The target is an acetyltransferase of the GNAT family from Lentzea; such enzymes typically move an acetyl group from acetyl-CoA to a substrate. The starting binder is a small helical protein of 73 residues. Every structure here is a computed model, and every statement about binding is a prediction drawn from a score of that model's interface, not a measurement.

Target sequence: MIKRIDLSDDAVLDEVFTVQRLGYAVEAEIIGFDRIPGLLESRDDLRATQHEFLGYYDEEGLAGAIAFVRTESELDICRMFVHPRAHRRGIASQLIDAAGPAERTIVSTGTKNEPALRLYRKHGFVEIGTREVAPGVSITELVRENH
Starting binder: QRYFYIKGGYIYSREGKRFRLPPDFDPDSPDAFDLFQEILEKLGFSPPKSYQSSRDYFDLLYELYQLLKEAKQ

This is the structural model for those sequences.
């Protein structure tokens, strides 16, 4: 059950904020670094976000979400997170498909986040660069070209 | 360099805001990110208000980290 998330609703915002923090806490542990946007932003910062959100909902509520900015030629995946209770159910793959096609799709993740890198490569993304952003912490950027 | 430059013991934003670098700063210390965060805040780069995406944030960190490492050598 994938649908658009409307952050103007307080209950929806609270649920998204909770799942976002739970999902990024797993990523932070994997990469050894917790000063990442998904964990730094406040509830008010999340409400003010100018991203489009799609959420995967199951019987227990929000299980995962993807957020992005779309222009005529580019889709920038700004967030991807899955509730720890819902891992390994193909939710992230379904969210990537639901975001839809673009001439160029861009995403970044921690270089040590092998599960995310494998997921993106499976979806046709190619690694285009790696940058060290803090001691021992690198970010890998990936791009998928039009198909 | 897109966001920052170093001159005379200070790090500057393009808009001219500046932060005095501690003489003993270590960009590779376990506490390095506290310094990075203080610099970002003082130079006017507050997450997420300054960013369209996570990539913008990491662009700032990358340049800041590389620039501070170069200055320390």
């Amino acid at each position: 059950m994938i649908k658009r998330i409307d952050l103007s609703d307080d209950a929806v915002l609270d649920e998204v904020f909770t799942v976002q923090r739970l999902g990024y806490a797993v990523e932070a542990e994997i990469i050894g670094f917790d000063r990442i946007p998904g964990l730094l932003e406040s509830r008010d910062d999340l409400r003010a976000t100018q991203h489009e959100f799609l959420g995967y909902y199951d019987e227990e509520g929000l299980a995962g979400a993807i957020a992005f900015v779309r222009t005529e030629s580019e889709l920038d995946i700004c967030r991807m997170f899955v509730h720890p209770r819902a891992h390994r159910r193909g939710i992230a793959s379904q969210l990537i498909d639901a975001a839809g096609p673009a001439e160029r799709t861009i995403v970044s993740t921690g270089t040590k986040n092998e599960p995310a890198l494998r997921l993106y490569r499976k979806h046709g993304f190619v690694e285009i660069g790696t940058r060290e952003v803090a001691p021992g912490v690198s970010i890998t950027e990936l791009v998928r070209e039009n198909h | 360099q897109r966001y920052f430059y170093i001159k005379g013991g200070y790090i500057y934003s393009r808009e001219g805001k500046r932060f005095r670098l501690p003489p003993d700063f270590d960009p590779d210390s376990p506490d390095a990110f506290d310094l990075f965060q203080e610099i970002l805040e003082k130079l006017g780069f507050s997450p997420p208000k300054s960013y369209q995406s996570s990539r913008d944030y990491f662009d700032l960190l990358y340049e800041l980290y590389q620039l501070l490492k170069e200055a320390k050598q």

The binder used two helices and the loop before the second. On helix 1, Phe33 packed against the target's Phe33 and Arg35, Asp34 formed a salt bridge with Arg35, and Ala32 and Phe36 lay near Pro135. In the loop, the backbone of Gln52 hydrogen-bonded to His51. Helix 2 contributed most: Arg55 and Asp59 paired with the target's Asp76 and Arg131, while Tyr57, Phe58, Leu61 and Tyr65 covered a largely apolar surface including Pro37, Val133 and Ile139.

## Glutamate in place of Asp28

The binder bearing glutamate in place of Asp28 was predicted to engage the target about as tightly as the starting design, which remained the best design so far. Asp28 sat in a loop at the margin, just within reach of the target's Pro135, and Glu28 did the same. The mutation kept the negative charge and added only a little length, which probably explains the small effect.

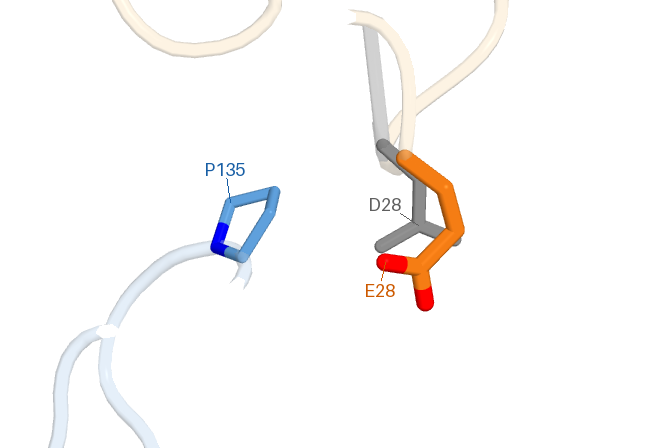
Glutamate in place of Asp28, near the target's Pro135 (old side chain gray, new one orange, target residues blue). Dashes in these pictures mark polar contacts in a single prediction; the text goes by what most predictions agree on, which may be fewer bonds.

## Arginine in place of Phe58

It was arginine in place of Phe58 whose consequences were modelled next: predicted binding worsened greatly, and the mutation was dropped. Phe58, on helix 2, had packed on the target's Pro37, Val133 and Ile139. With Arg58 the model gave no trustworthy placement of the binder, so no new contacts can be read. A likely reason is that a charged side chain is costly to bury among apolar ones.

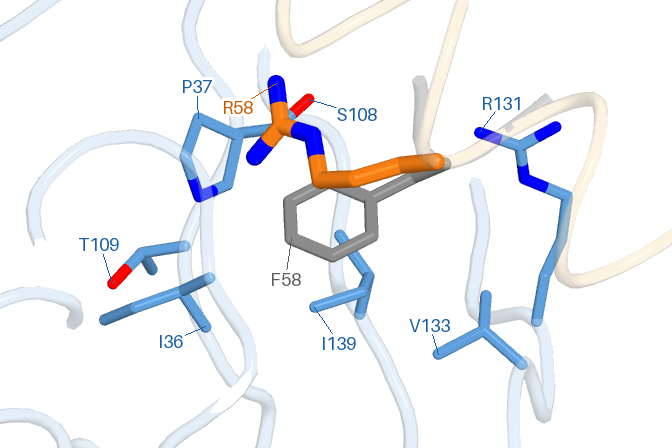
Arginine in place of Phe58, laid onto the earlier pose, with target residues Pro37, Val133 and Ile139 among those drawn.

## Tyrosine in place of Asp34, asparagine in place of Ser53, valine in place of Tyr57

In this triple mutant, the predicted interaction with the target was greatly weakened, and the best design so far stayed unchanged. Asp34 had formed a salt bridge with the target's Arg35, Ser53 had touched Cys78, and Tyr57 had packed on Pro37 and Leu40 while its side chain hydrogen-bonded to the backbone of Arg35. The mutant's pose was unreliable. Losing the charge at 34 and the aromatic ring at 57 may both have hurt, but the mutations were not separated.

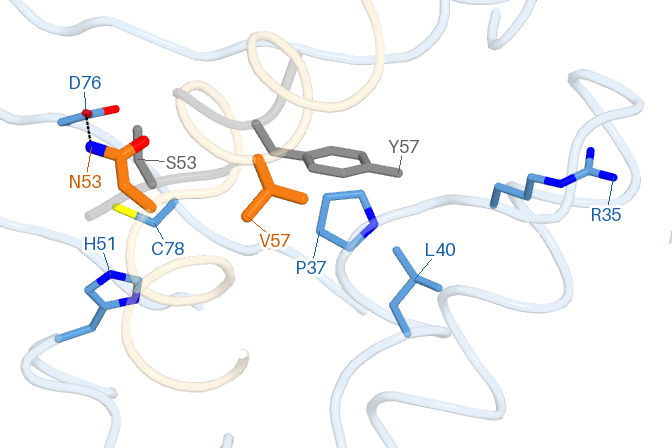
Valine in place of Tyr57 and asparagine in place of Ser53, with target residues Arg35, Pro37, Leu40, His51, Asp76 and Cys78.

## Alanine in place of Ser54

The binder bearing alanine in place of Ser54 was predicted to engage the target about as tightly as the best design so far, which was kept. At the start of helix 2, the Ser54 side chain had hydrogen-bonded to the backbone of the target's Cys78. Ala54 cannot do that, but it packed on Pro37 instead. The apolar contact may have offset the lost hydrogen bond.

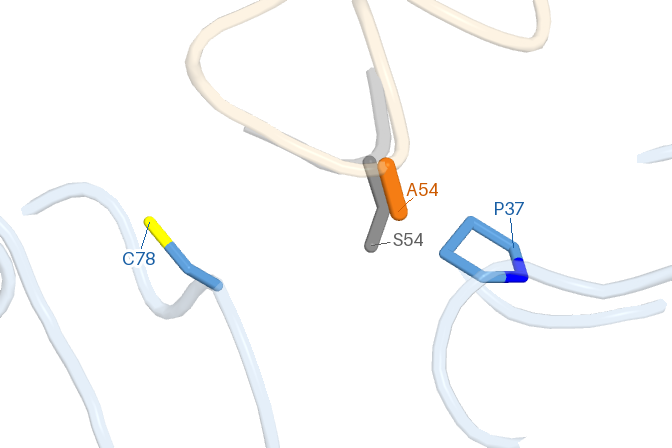
Alanine in place of Ser54, with target residues Pro37 and Cys78.

## Glycine in place of Pro48

It was glycine in place of Pro48 that was modelled here, and predicted binding held about level; the mutation was not carried forward. Pro48, in the loop before helix 2, had packed on the target's Asp45. Gly48 has no side chain and made no lasting contact, while neighboring Pro47 came to rest on Glu41. That small exchange is a plausible reason for the even result.

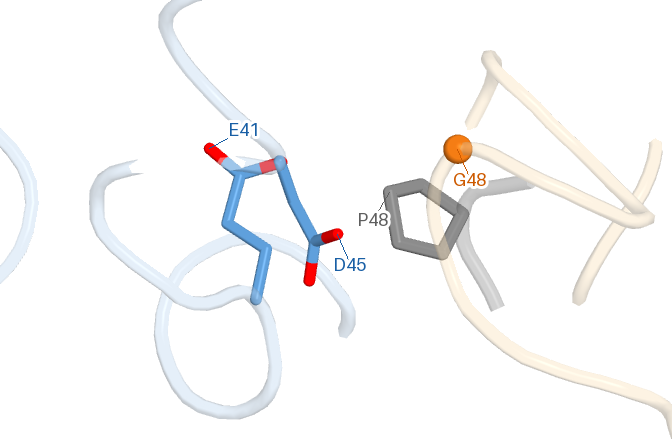
Glycine in place of Pro48, with target residues Glu41 and Asp45.

## Glutamate in place of Asp28, glutamate in place of Asp31, tyrosine in place of Phe58

In this triple mutant, the predicted interaction with the target was strengthened, and it became the best design so far. Tyr58 kept the contacts with the target's Val133 and Ile139 but not the one with Pro37. Glu28 stayed at the edge of Pro135, and Glu31, on helix 1, touched nothing, as Asp31 had. Elsewhere, the binder's Phe33 gained Ala134 and Pro135, and Gln37 gained Arg35. Glu28 alone had changed little, so the gain more likely involved Glu31, Tyr58 or the combination; the contacts don't settle which.

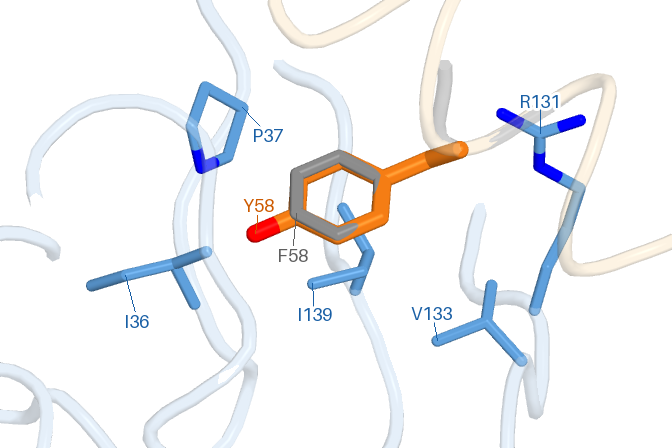
Tyrosine in place of Phe58, with target residues Ile36, Pro37, Arg131, Val133 and Ile139.

## Isoleucine in place of Phe33

The binder bearing isoleucine in place of Phe33 was predicted to engage the target more tightly than the best design so far, and replaced it. On helix 1, Phe33 had packed on the target's Phe33, Arg35, Ala134 and Pro135; the smaller Ile33 kept only the first two. Tyr58 regained Pro37, but Phe36, Pro47 and Leu61 each lost a contact. On balance contacts were lost, so they don't explain the improvement.

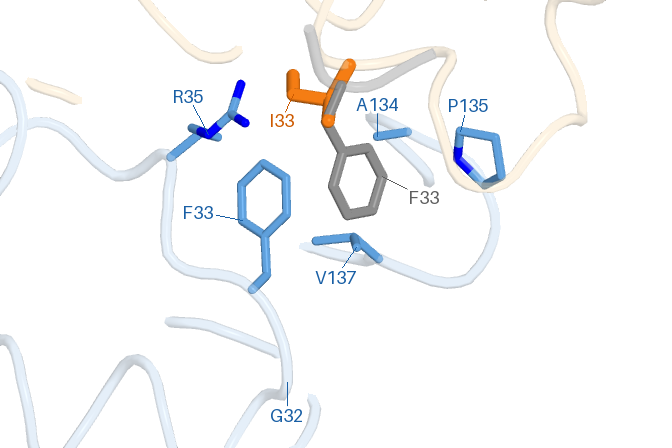
Isoleucine in place of the binder's Phe33, with target residues Gly32, Phe33, Arg35, Ala134, Pro135 and Val137.

## Histidine in place of Pro27, serine in place of Pro48, lysine in place of Tyr65

It was this triple mutant whose consequences were modelled next: predicted binding worsened, and the best design so far stood. His27 remained at the fringe of the target's Pro135, as Pro27 had been. Ser48 still packed on Asp45 and added a hydrogen bond to it. On helix 2, Lys65 formed a salt bridge with Glu132 but lost Tyr65's packing on Val133 and Pro135. That lost apolar cover is a possible cause, though the mutations were made together.

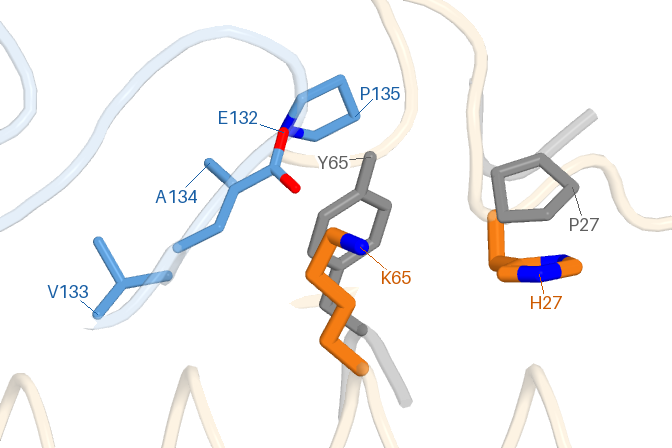
Lysine in place of Tyr65 and histidine in place of Pro27, with target residues Glu132, Val133, Ala134 and Pro135.

## Glycine in place of Pro48, in the newer design

In this mutant, the predicted interaction with the target was preserved at about the same strength, and the best design so far kept its proline. As in the starting design, glycine gave up the contact with the target's Asp45 and Pro47 settled on Glu41. The proline's small contact again seemed dispensable.

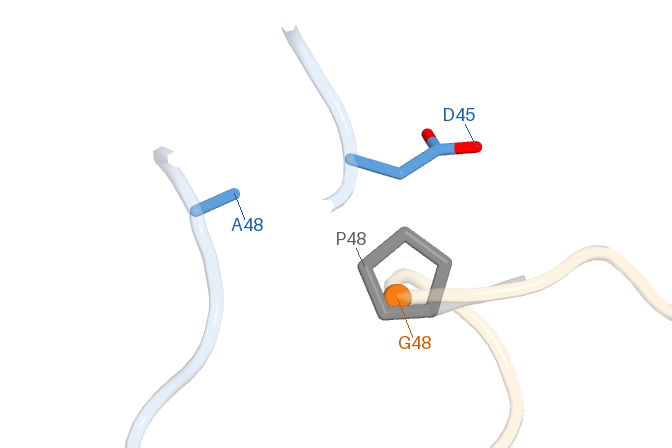
Glycine in place of Pro48, with target residues Asp45 and Ala48.

## Methionine in place of Gln37

The binder bearing methionine in place of Gln37 was predicted to engage the target about as tightly as the best design so far, which was retained. Gln37, on helix 1, had packed on the target's Arg35. Met37 did too and also reached Leu40, while Phe36 regained Pro135. These added apolar contacts brought no clear predicted gain, and the model doesn't show why.

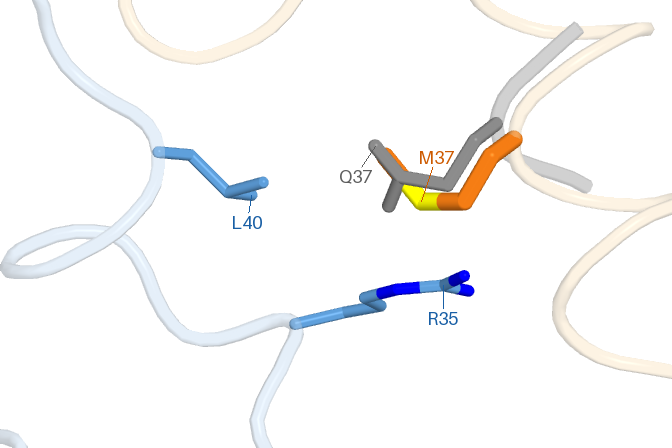
Methionine in place of Gln37, with target residues Arg35 and Leu40.

## Alanine in place of Glu15

It was alanine in place of Glu15 that was modelled here, and predicted binding held about level; the mutation was not adopted. Position 15 lies in a loop away from the interface, and neither side chain touched the target. Removing a charge there probably mattered little for that reason.

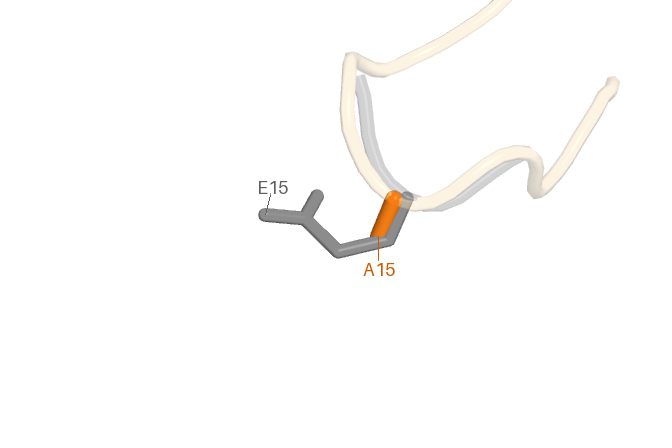
Alanine in place of Glu15, with no target residue close enough to be drawn.

## Alanine in place of Ser54, in the newer design

In this mutant, the predicted interaction with the target was again preserved, and the best design so far kept Ser54. Here the serine had packed on the target's Pro37 rather than hydrogen-bonding to Cys78, and Ala54 only grazed that proline. Both side chains are small, so little contact was at stake.

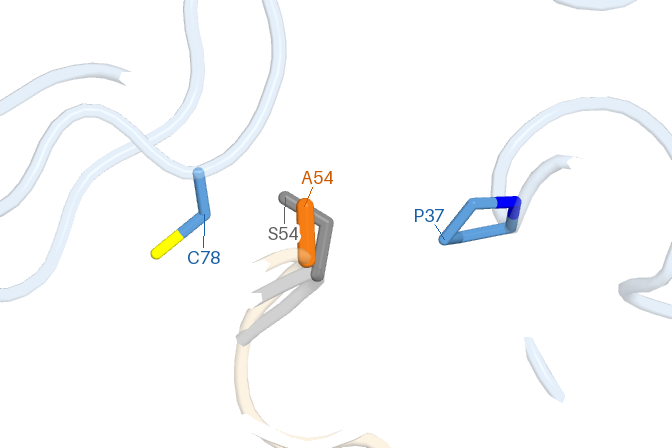
Alanine in place of Ser54, with target residues Pro37 and Cys78.

## Glutamate in place of Tyr58

The binder bearing glutamate in place of Tyr58 was predicted to engage the target less tightly than the best design so far, which was kept. Tyr58 had packed on the target's Pro37, Val133 and Ile139. Glu58 held on to Ile139 alone and gained a hydrogen bond to Ser108. That bond probably could not repay the lost apolar packing.

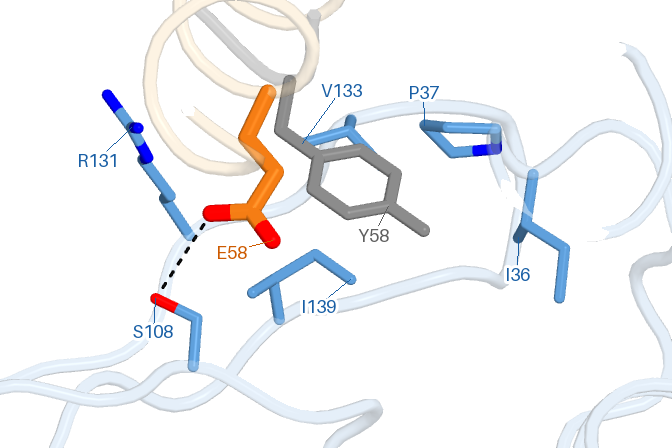
Glutamate in place of Tyr58, with target residues Ile36, Pro37, Ser108, Arg131, Val133 and Ile139.

## Lysine in place of Gln52

It was lysine in place of Gln52 whose consequences were modelled here: predicted binding held about level, and the glutamine stayed. The contact at this loop position was a hydrogen bond from the binder's backbone to the target's His51, and it persisted with Lys52. Since the side chain was not making that bond, exchanging it would be expected to cost little.

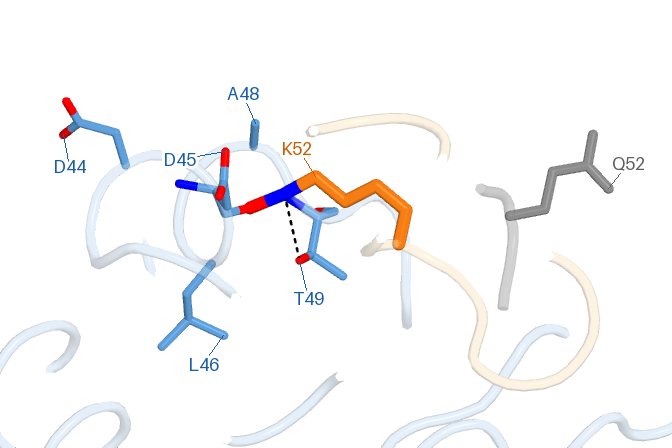
Lysine in place of Gln52, with the old binder laid onto the new pose and target residues Asp44, Asp45, Leu46, Ala48 and Thr49.

## Glutamine in place of Glu28, valine in place of Pro47, glycine in place of Leu61

In this triple mutant, the predicted interaction with the target was greatly weakened, and the best design so far was unchanged. Glu28 and Pro47 had made only marginal contacts, whereas Leu61, on helix 2, had packed on the target's Val133. The model found no dependable pose for the mutant. Glycine removes that apolar side chain and tends to loosen helices, so it is a reasonable suspect, but the mutations were never tested apart.

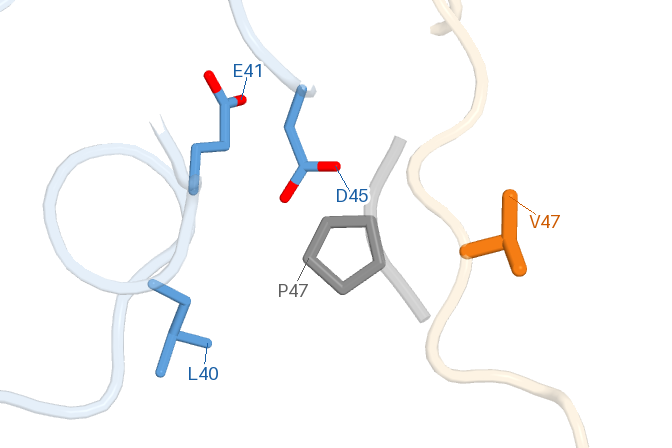
Valine in place of Pro47, laid onto the earlier pose, with target residues Leu40, Glu41 and Asp45.

## Leucine in place of Tyr58

The binder bearing leucine in place of Tyr58 was predicted to engage the target less tightly than the best design so far, which stayed as it was. Leu58 is apolar but kept only Ile139, losing the target's Pro37 and Val133. New contacts arose elsewhere, including side-chain hydrogen bonds from Ser54 and Gln66 to the backbones of Cys78 and Glu132. They did not compensate, perhaps because leucine lacks the broad aromatic ring.

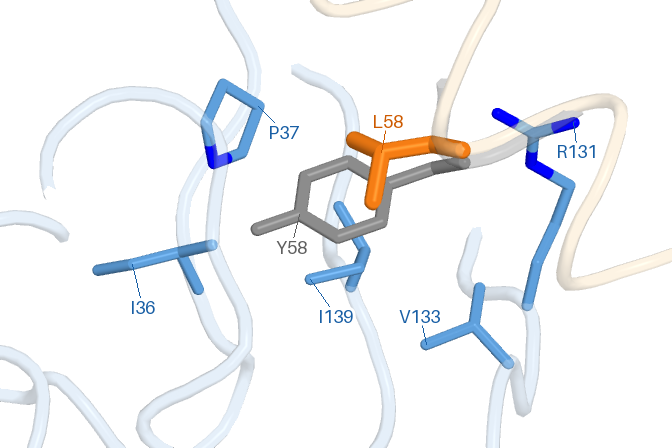
Leucine in place of Tyr58, with target residues Ile36, Pro37, Arg131, Val133 and Ile139.

## The best design overall

The best design overall was the one with isoleucine in place of Phe33, built on the mutant carrying Glu28, Glu31 and Tyr58. It was predicted to bind better than the starting design.

Final binder: QRYFYIKGGYIYSREGKRFRLPPDFDPESPEAIDLFQEILEKLGFSPPKSYQSSRDYYDLLYELYQLLKEAKQ

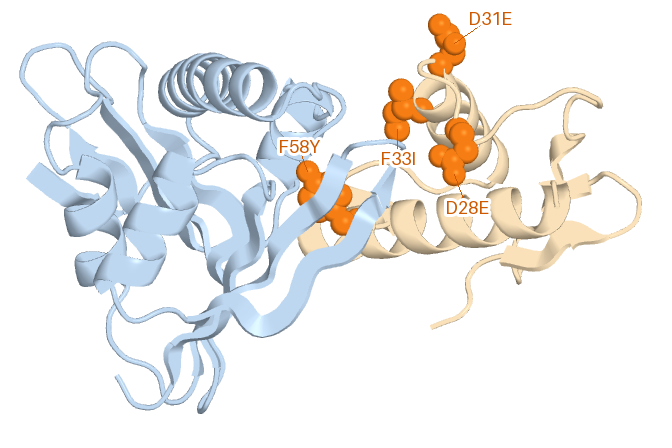
The whole final complex, target pale blue and binder pale orange, with the side chains that differ from the start as orange spheres.

## What this target wants from a binder

The predictions favor a broad aromatic side chain at position 58, over the target's Pro37, Val133 and Ile139. Phenylalanine and tyrosine both served there; arginine, glutamate and leucine all did worse, so avoid charge and don't expect apolar character alone to suffice. At position 33, isoleucine was favored over phenylalanine, beside the target's Phe33 and Arg35.

Other positions call for more caution. Keeping an acid at 34 to face Arg35, tyrosines at 57 and 65, and leucine at 61 is sensible, but each was changed only alongside other mutations. Arg55 and Asp59, which pair with Asp76 and Arg131, were never tested.

Positions 15, 37, 48, 52 and 54 tolerated the single mutations tried, as did 28 with glutamate, leaving room to adjust them for other purposes. The broader lesson is that contacts are an imperfect guide: a new polar bond did not rescue lost packing at 58, and the gain at 33 came with fewer contacts.